# A minibinder against a putative restriction endonuclease from Pleurocapsales

The target is a putative restriction endonuclease domain-containing protein from Pleurocapsales, and the sequence shown may be one domain of it. Its site combines a helix, strands and loops, with hydrophobic side chains alongside polar and acidic ones.

Target: MIETINIKALANSITDEQFEQLCAQNRDTKFELTSQGELIVMSPTGSESGRQNGDLFGQIWYWNRQTKLGIVFDSSTGFTFPNDAKRSPDVSWIKKSRWDELTTKQKRKFAPIAPDFVIELLSPNERLSDVQSKMTEYQACGVKLGWLIYPDEKRVEIYRVGRETEVLLEPKNLSGEDLMPKLTVDLQEIF

Starting binder: RMSKEEIKDILMDKFEILIDKLGMTSEEARRLLRSIFKILMGDEFDEEELERLVDEALEEVLRRR

This is the structural model for those sequences.
């Protein structure tokens, strides 16, 4: 179960430097920060979720290696979203032109950019409603395509800018659509 | 300005969540909450005071079990 620690009762805000210090001092713990300033504490990923995450990342990475259309990021990577939230999607992809607009300093931090594409893999310790809210937030922040993958139910939710969420039951693969041309992700090792 | 009692109550609530729902050991939870509170409250309390509040909150949580 992922839980929220409300820092507003202790302080009015947390600075980027304080958040970075917290992450650096607690490398075994994954942190996010909501747009409301709430600190989210997550335990390390279990080995099965880690295996599934690695499989998803590897397929996106391989496609991107061949096409060179962008940059792929793993679950250890964080971004500062336009609503000031600090989130670390399980897999992220950013078009090359957008990534290249960032400065070297920005690339070395929680980059101030919403990815073009994200995956969130629901683990047994996460509440579906919490991850659905995060996917809606990503969509509102300009993420063009998002997948919420729910292995225990063999279910995928697809989030697209300006469209209702599509639910797929037991899909065999997922398409990167126009955003990520010729990407097909095989879900055989996930379900 | 928060009182020591208010801080202890917050710590107890967070210890219960970290231990019972996230499955942390009491030592893992203690180190994490100390780190968080030191970074966020370090200007209002000295380090020894914060450690005492953290330890007292953990002891109370464990006593209630």

All structures and outcomes here come from computed predictions, not measurements. Each mutant is built on the current lead, initially the starting binder, and its substitutions carry forward only if it ranks higher. Residues belong to the binder unless marked as the target's.

## Helix 2 and the target's helix

Leu18 grazes target Val41, and Leu40 rests on target Ile7 and Ile14. With Leu18Ala and Leu40Phe, the binder is predicted to hold the target less firmly. Phe40 adds target Ala11 and Gln18, but Ala18 has no stable contact, Met2 leaves target Leu10, and Ile39 loses its backbone hydrogen bond to target Gln18. The ring may displace its neighbours.

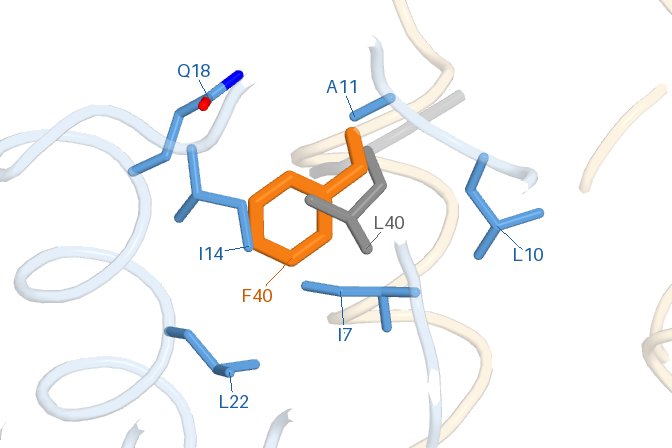
Leu40Phe, with the old side chain gray and the new one orange, near target Ile7, Ala11, Ile14 and Gln18 in blue. Here and below, any dashes link polar atoms that lie close in one sampled model; the discussion ignores those that don't recur across predictions.

Leu32 touches target Asn26 and Phe31, Ile36 target Leu22 and Leu39, and Phe37 target Leu10. The Leu32Phe, Ile36Gln, Phe37Pro mutant is predicted to perform far worse than the current lead. No reliable placement emerges. Proline probably disrupts helix 2, while glutamine brings a polar group against leucines.

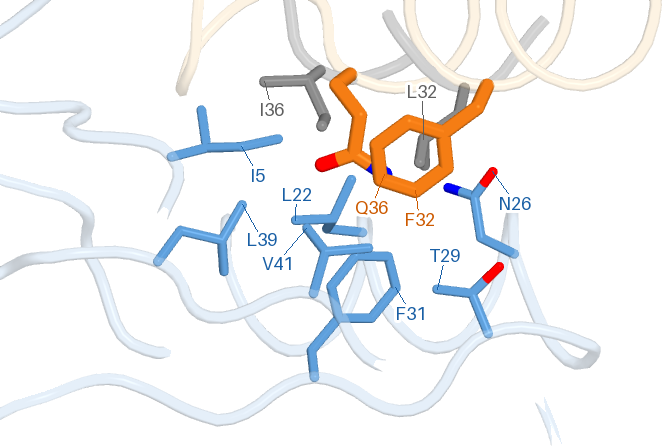
Leu32Phe and Ile36Gln, overlaid on the earlier pose, near target Leu22, Phe31 and Leu39.

Phe37 meets target Leu10, while Ile39 lies against target Gln18, Gln21 and Leu22. With Phe37Tyr and Ile39Asp, predicted binding suffers badly. The complex is too uncertain to interpret, but burying aspartate's charge against the target's helix is likely costly.

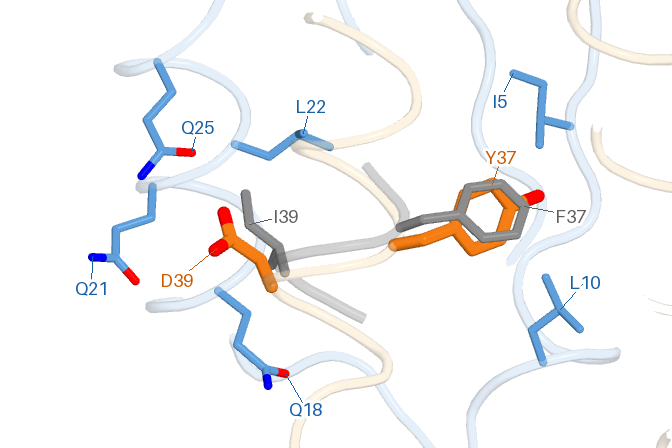
Ile39Asp and Phe37Tyr near target Leu10, Gln18 and Leu22.

Ile39 leans on that helix, and Met41 on target Leu10. Swapping in Ile39Met and Met41Ala is expected to leave a weaker binder. Met39 keeps the backbone hydrogen bond but loses target Gln21, and Ala41 makes no lasting contact. Either loss of packing could be responsible.

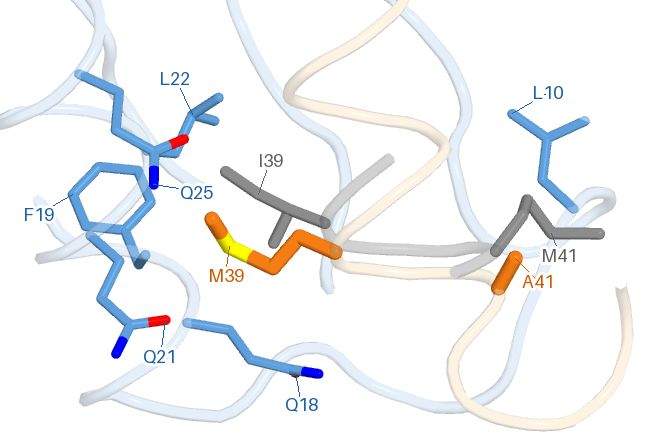
Ile39Met and Met41Ala near target Leu10, Gln18 and Gln21.

Consider Ile17Asn and Ile36Tyr, where Ile17 touches target Glu3 and Ile36 target Leu22 and Leu39. Predicted affinity is about unchanged. Asn17 hydrogen-bonds to target Glu3, and Tyr36 adds target Ile5. However, Met2 and Phe37 leave target Leu10 and Ile39 loses its backbone hydrogen bond, so gains and losses may cancel.

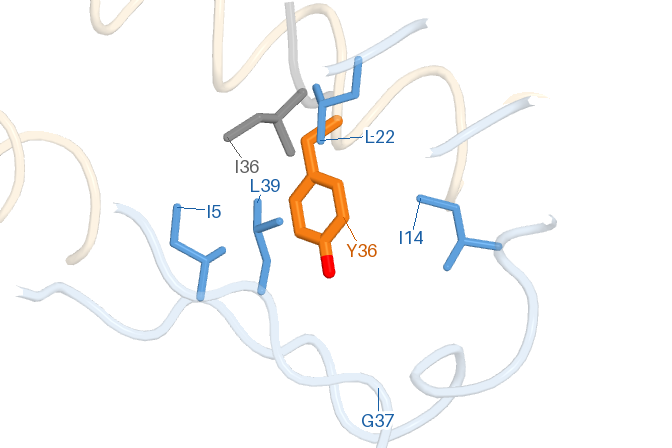
Ile36Tyr among target Ile5, Leu22 and Leu39.

Ser35 hydrogen-bonds to target Gln25 and Asn26, beside Ile36 on the target's leucines. With Ser35Leu and Ile36Phe, the modelled binder holds the target far less firmly. Its position is unresolved. Since position 36 can accommodate tyrosine, losing serine's hydroxyl seems a likelier cause than adding a ring.

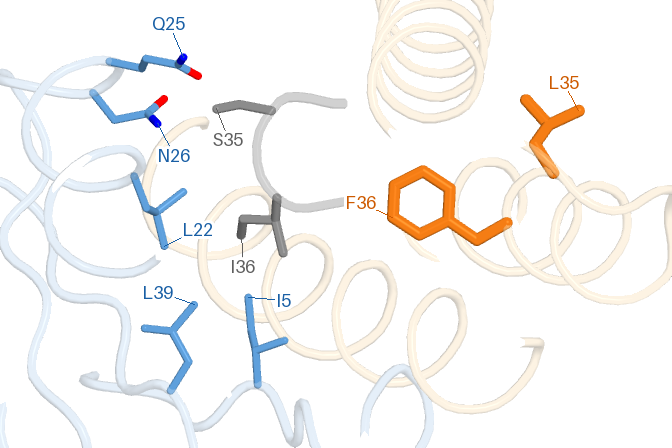
Ser35Leu and Ile36Phe, overlaid on the earlier pose, near target Leu22, Gln25 and Asn26.

Met2 contacts target Ala9 and Leu10, Ile36 target Leu22 and Leu39, and Leu40 target Ile7 and Ile14. The Met2Ala, Ile36Leu, Leu40Met mutant is predicted to perform on par with the current lead. Ala2 disengages, Leu36 adds target Ile7, and Met40 trades target Ile7 for Ala11. Leu32 gains a backbone hydrogen bond to target Asn26. These hydrophobic exchanges appear tolerable together.

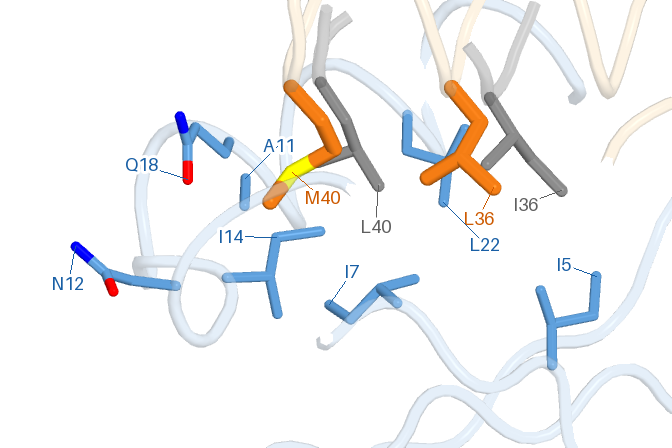
Leu40Met and Ile36Leu near target Ile7, Ala11, Ile14 and Leu22.

Ser35, Ile36 and Ile39 together cover the target's helix from Gln18 to Gln25. Under Ser35Thr, Ile36Trp and Ile39Asp, computed binding suffers severely. No dependable complex results; crowding by tryptophan and burial of aspartate are both plausible causes.

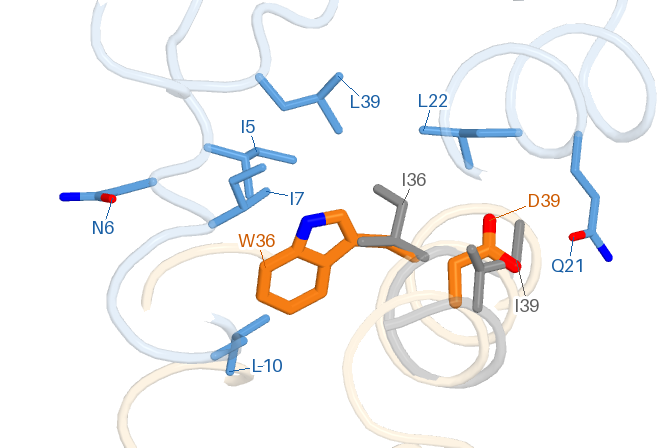
Ile36Trp and Ile39Asp, overlaid on the earlier pose, near target Ile7, Gln21 and Leu22.

## Helices 1 and 2 across the site

Leu22 touches target Met1, Glu3 and Val41; Leu32 and Ser35 share target Asn26; Phe37 meets target Leu10. Swapping in Leu22Pro, Leu32Phe, Ser35Tyr and Phe37Tyr gives a far weaker predicted binder. It cannot be placed with confidence. Proline may distort helix 1, and tyrosine is probably too long to reproduce Ser35's hydrogen bonds.

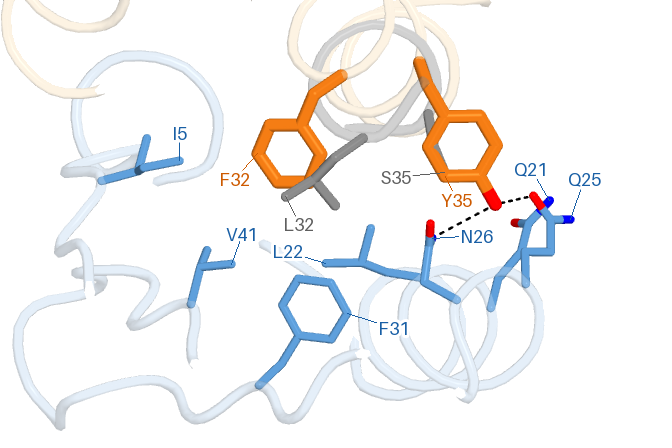
Leu32Phe and Ser35Tyr near target Gln25, Asn26 and Phe31.

Consider Phe37Ile and Ile39Asp, where Phe37 covers target Leu10 and Ile39 target Gln18, Gln21 and Leu22. Predicted affinity is sharply lowered. Ile37 has no stable partner, and Asp39 retains only target Gln18, including the backbone hydrogen bond. That bond apparently cannot make up for lost nonpolar packing.

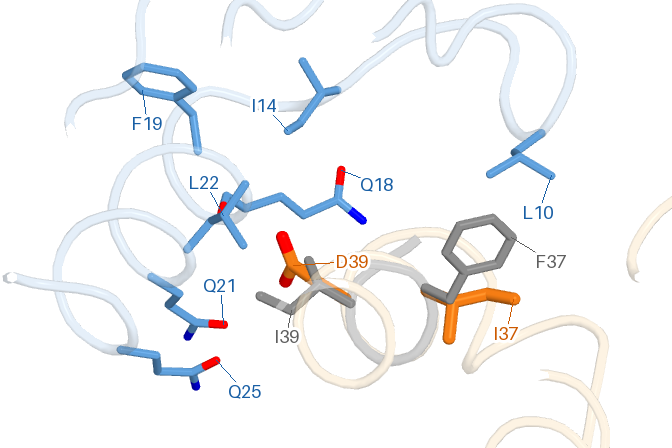
Ile39Asp and Phe37Ile near target Leu10, Gln18, Gln21 and Leu22.

Leu32 sits against target Phe31, while Ile36 and Ile39 share target Leu22. With Leu32Met, Ile36Thr and Ile39Arg, the binder is expected to hold the target far less firmly. Its pose is uncertain, but polar threonine and charged arginine probably suit this hydrophobic patch poorly.

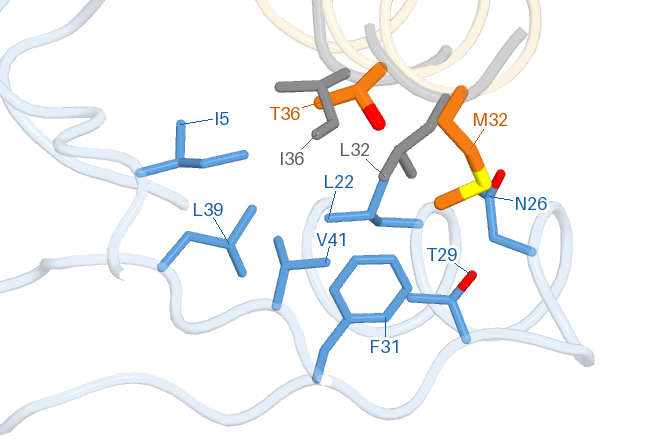
Leu32Met and Ile36Thr, overlaid on the earlier pose, near target Leu22, Phe31 and Leu39.

Ile10 and Phe37 contact target Leu10, Lys21 target Glu3, and Ser35 target Gln25 and Asn26. The Ile10Thr, Lys21Asp, Ser35Thr, Phe37Leu mutant performs far worse than the current lead in the prediction. Thr10 and Leu37 still reach target Leu10, but Asp21 puts a negative charge near target Glu3. Thr35 rests on target Leu22 and Gln25 without serine's hydrogen bonds. Repulsion and lost bonds may both contribute.

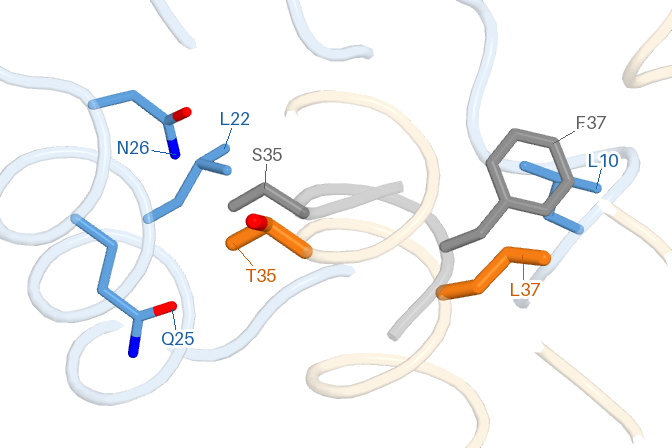
Ser35Thr and Phe37Leu near target Leu10, Gln25 and Asn26.

Ile7 has no lasting target contact, and Lys14 lies on target Ile5. With Ile7Val and Lys14Tyr, predicted binding improves, and this mutant becomes the current lead. Tyr14 spreads over target Ile5, Asn6 and Leu10 and hydrogen-bonds to that asparagine's backbone. Ile10 gains target Ala9, and Leu18 target Ile5. Val7 stays off the interface, so tyrosine's broad ring and hydrogen bond are the likelier explanation, although neither substitution is tested alone.

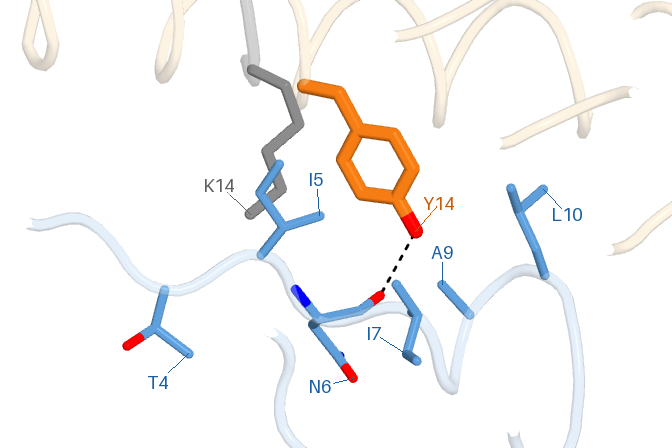
Lys14Tyr beside target Ile5, Asn6 and Leu10.

Met2, Tyr14 and Leu40 now all touch target Leu10, and Leu32 meets target Asn26 and Phe31. Swapping in Met2Val, Tyr14Lys, Leu32Tyr and Leu40Met is predicted to leave a much weaker binder. No trustworthy arrangement emerges. Met40 is tolerated in an earlier mutant, so suspicion falls more on losing Tyr14 or crowding position 32.

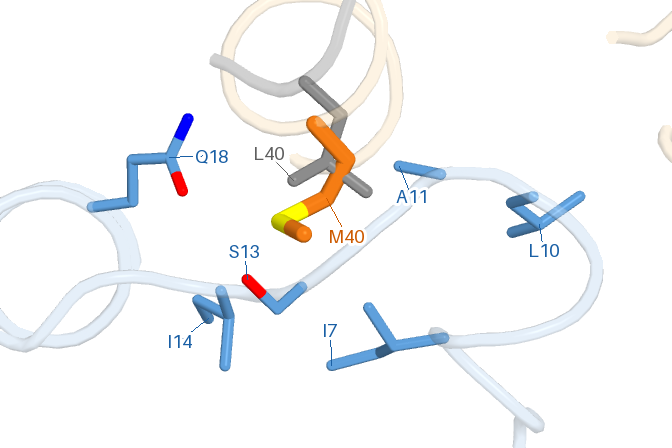
Leu40Met near target Ile7, Leu10 and Ile14.

## The target's strands and neighbouring surface

Consider Leu18Ala, Ile39His and Leu40Ile. Leu18 touches target Ile5, Ile39 the target's helix, and Leu40 target Ile7, Leu10 and Ile14. Computed affinity falls far below the current lead's. Ala18 disengages, Ile40 loses target Leu10, and His39 stops packing against target Gln18 while keeping the backbone bond. Ile10, Leu22 and Leu32 also shed contacts, suggesting a general loosening.

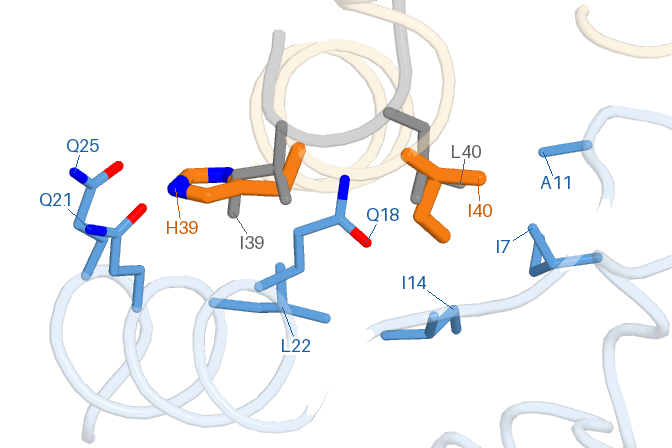
Ile39His and Leu40Ile near target Ile7, Ile14, Gln18 and Leu22.

Ile10 contacts target Ala9 and Leu10, Met24 brushes target Val41, and Ile36 meets target Leu22 and Leu39. With Ile10Phe, Met24Ser and Ile36Met, the modelled binder holds the target less firmly. Phe10 keeps the same partners, Ser24 has no stable one, Met36 loses target Leu39, and Leu18 leaves target Ile5. Thinner packing on the strands may explain the decline.

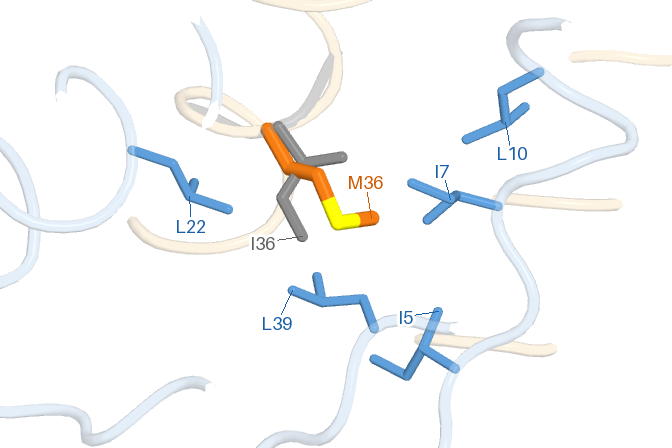
Ile36Met near target Ile5, Leu22 and Leu39.

Lys21 rests on target Glu3, Ile36 on target Leu22 and Leu39, and Met41 on target Leu10. The Lys21Gly, Ile36Leu, Met41Leu mutant is predicted to perform better than the current lead and replaces it. Leu36 keeps the same partners, Gly21 only skims target Met1 and Glu3, and Leu41 grazes target Leu10. Leu18 gains target Val41, but the contacts do not clearly explain the improvement.

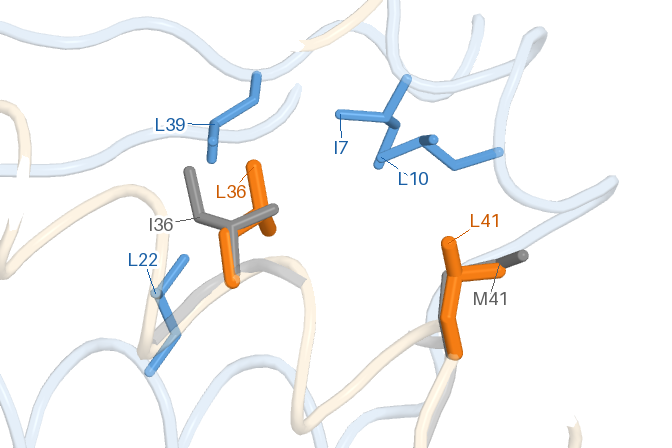
Ile36Leu and Met41Leu near target Leu10, Leu22 and Leu39.

Leu22 touches target Met1, Ile2, Glu3 and Val41; Met24 brushes target Thr29 and Val41; Glu28 and Glu59 lack stable target contacts. With Leu22Val, Met24Leu, Glu28Gln and Glu59Ala, predicted binding improves, and all carry forward. Val22 sits on target Glu3, Val41, Met42 and Ser43, while Leu24 grazes target Thr29 and Ala59 stays clear. Gln28 hydrogen-bonds to target Asp28, Arg31 forms a salt bridge with that aspartate, and Leu32 gains a backbone hydrogen bond to target Asn26. Removing a negative charge near target Asp28 plausibly helps, though its share is not isolated.

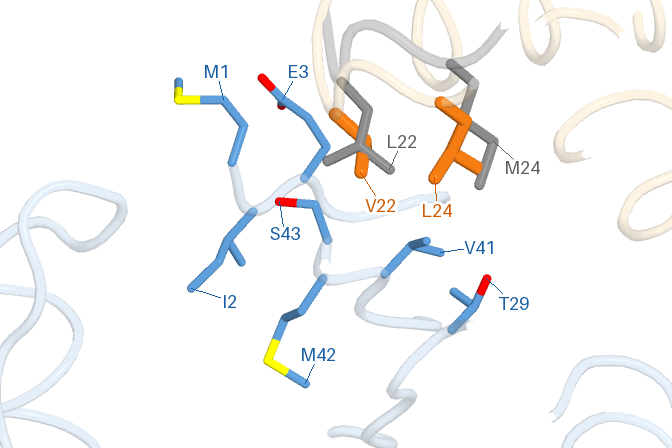
Leu22Val and Met24Leu near target Glu3, Thr29, Val41, Met42 and Ser43.

## The whole interface

This last mutant is the best design overall, ranking far above the start with a confidently predicted interface. It carries Ile7Val, Lys14Tyr, Lys21Gly, Leu22Val, Met24Leu, Glu28Gln, Ile36Leu, Met41Leu and Glu59Ala.

Final binder: RMSKEEVKDILMDYFEILIDGVGLTSEQARRLLRSLFKILLGDEFDEEELERLVDEALAEVLRRR

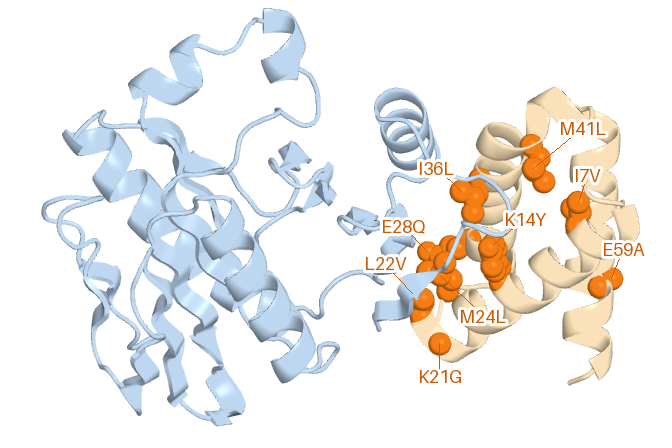
The final complex, with the target pale blue, the binder pale orange and side chains that differ from the start as orange spheres.

The predictions favor a hydrophobic face on helix 2: Leu32 on target Phe31, Leu36 and Ile39 around target Leu22, and Phe37, Leu40 and Leu41 around target Leu10. On helix 1 they favor Tyr14 against target Ile5 and the backbone of target Asn6, with aliphatic Leu18 and Val22 on the strands. The preferred polar partners are a small Ser35 for target Gln25 and Asn26, and neutral Gln28 with positive Arg31 for target Asp28.

Because substitutions always come in groups, the warnings are inferences. The predictions disfavor proline in the contacting helices, aromatic rings at position 32, replacing Ser35, trimming Leu18 to alanine, charged or polar side chains at position 39, and acidic ones near target Glu3 or Asp28.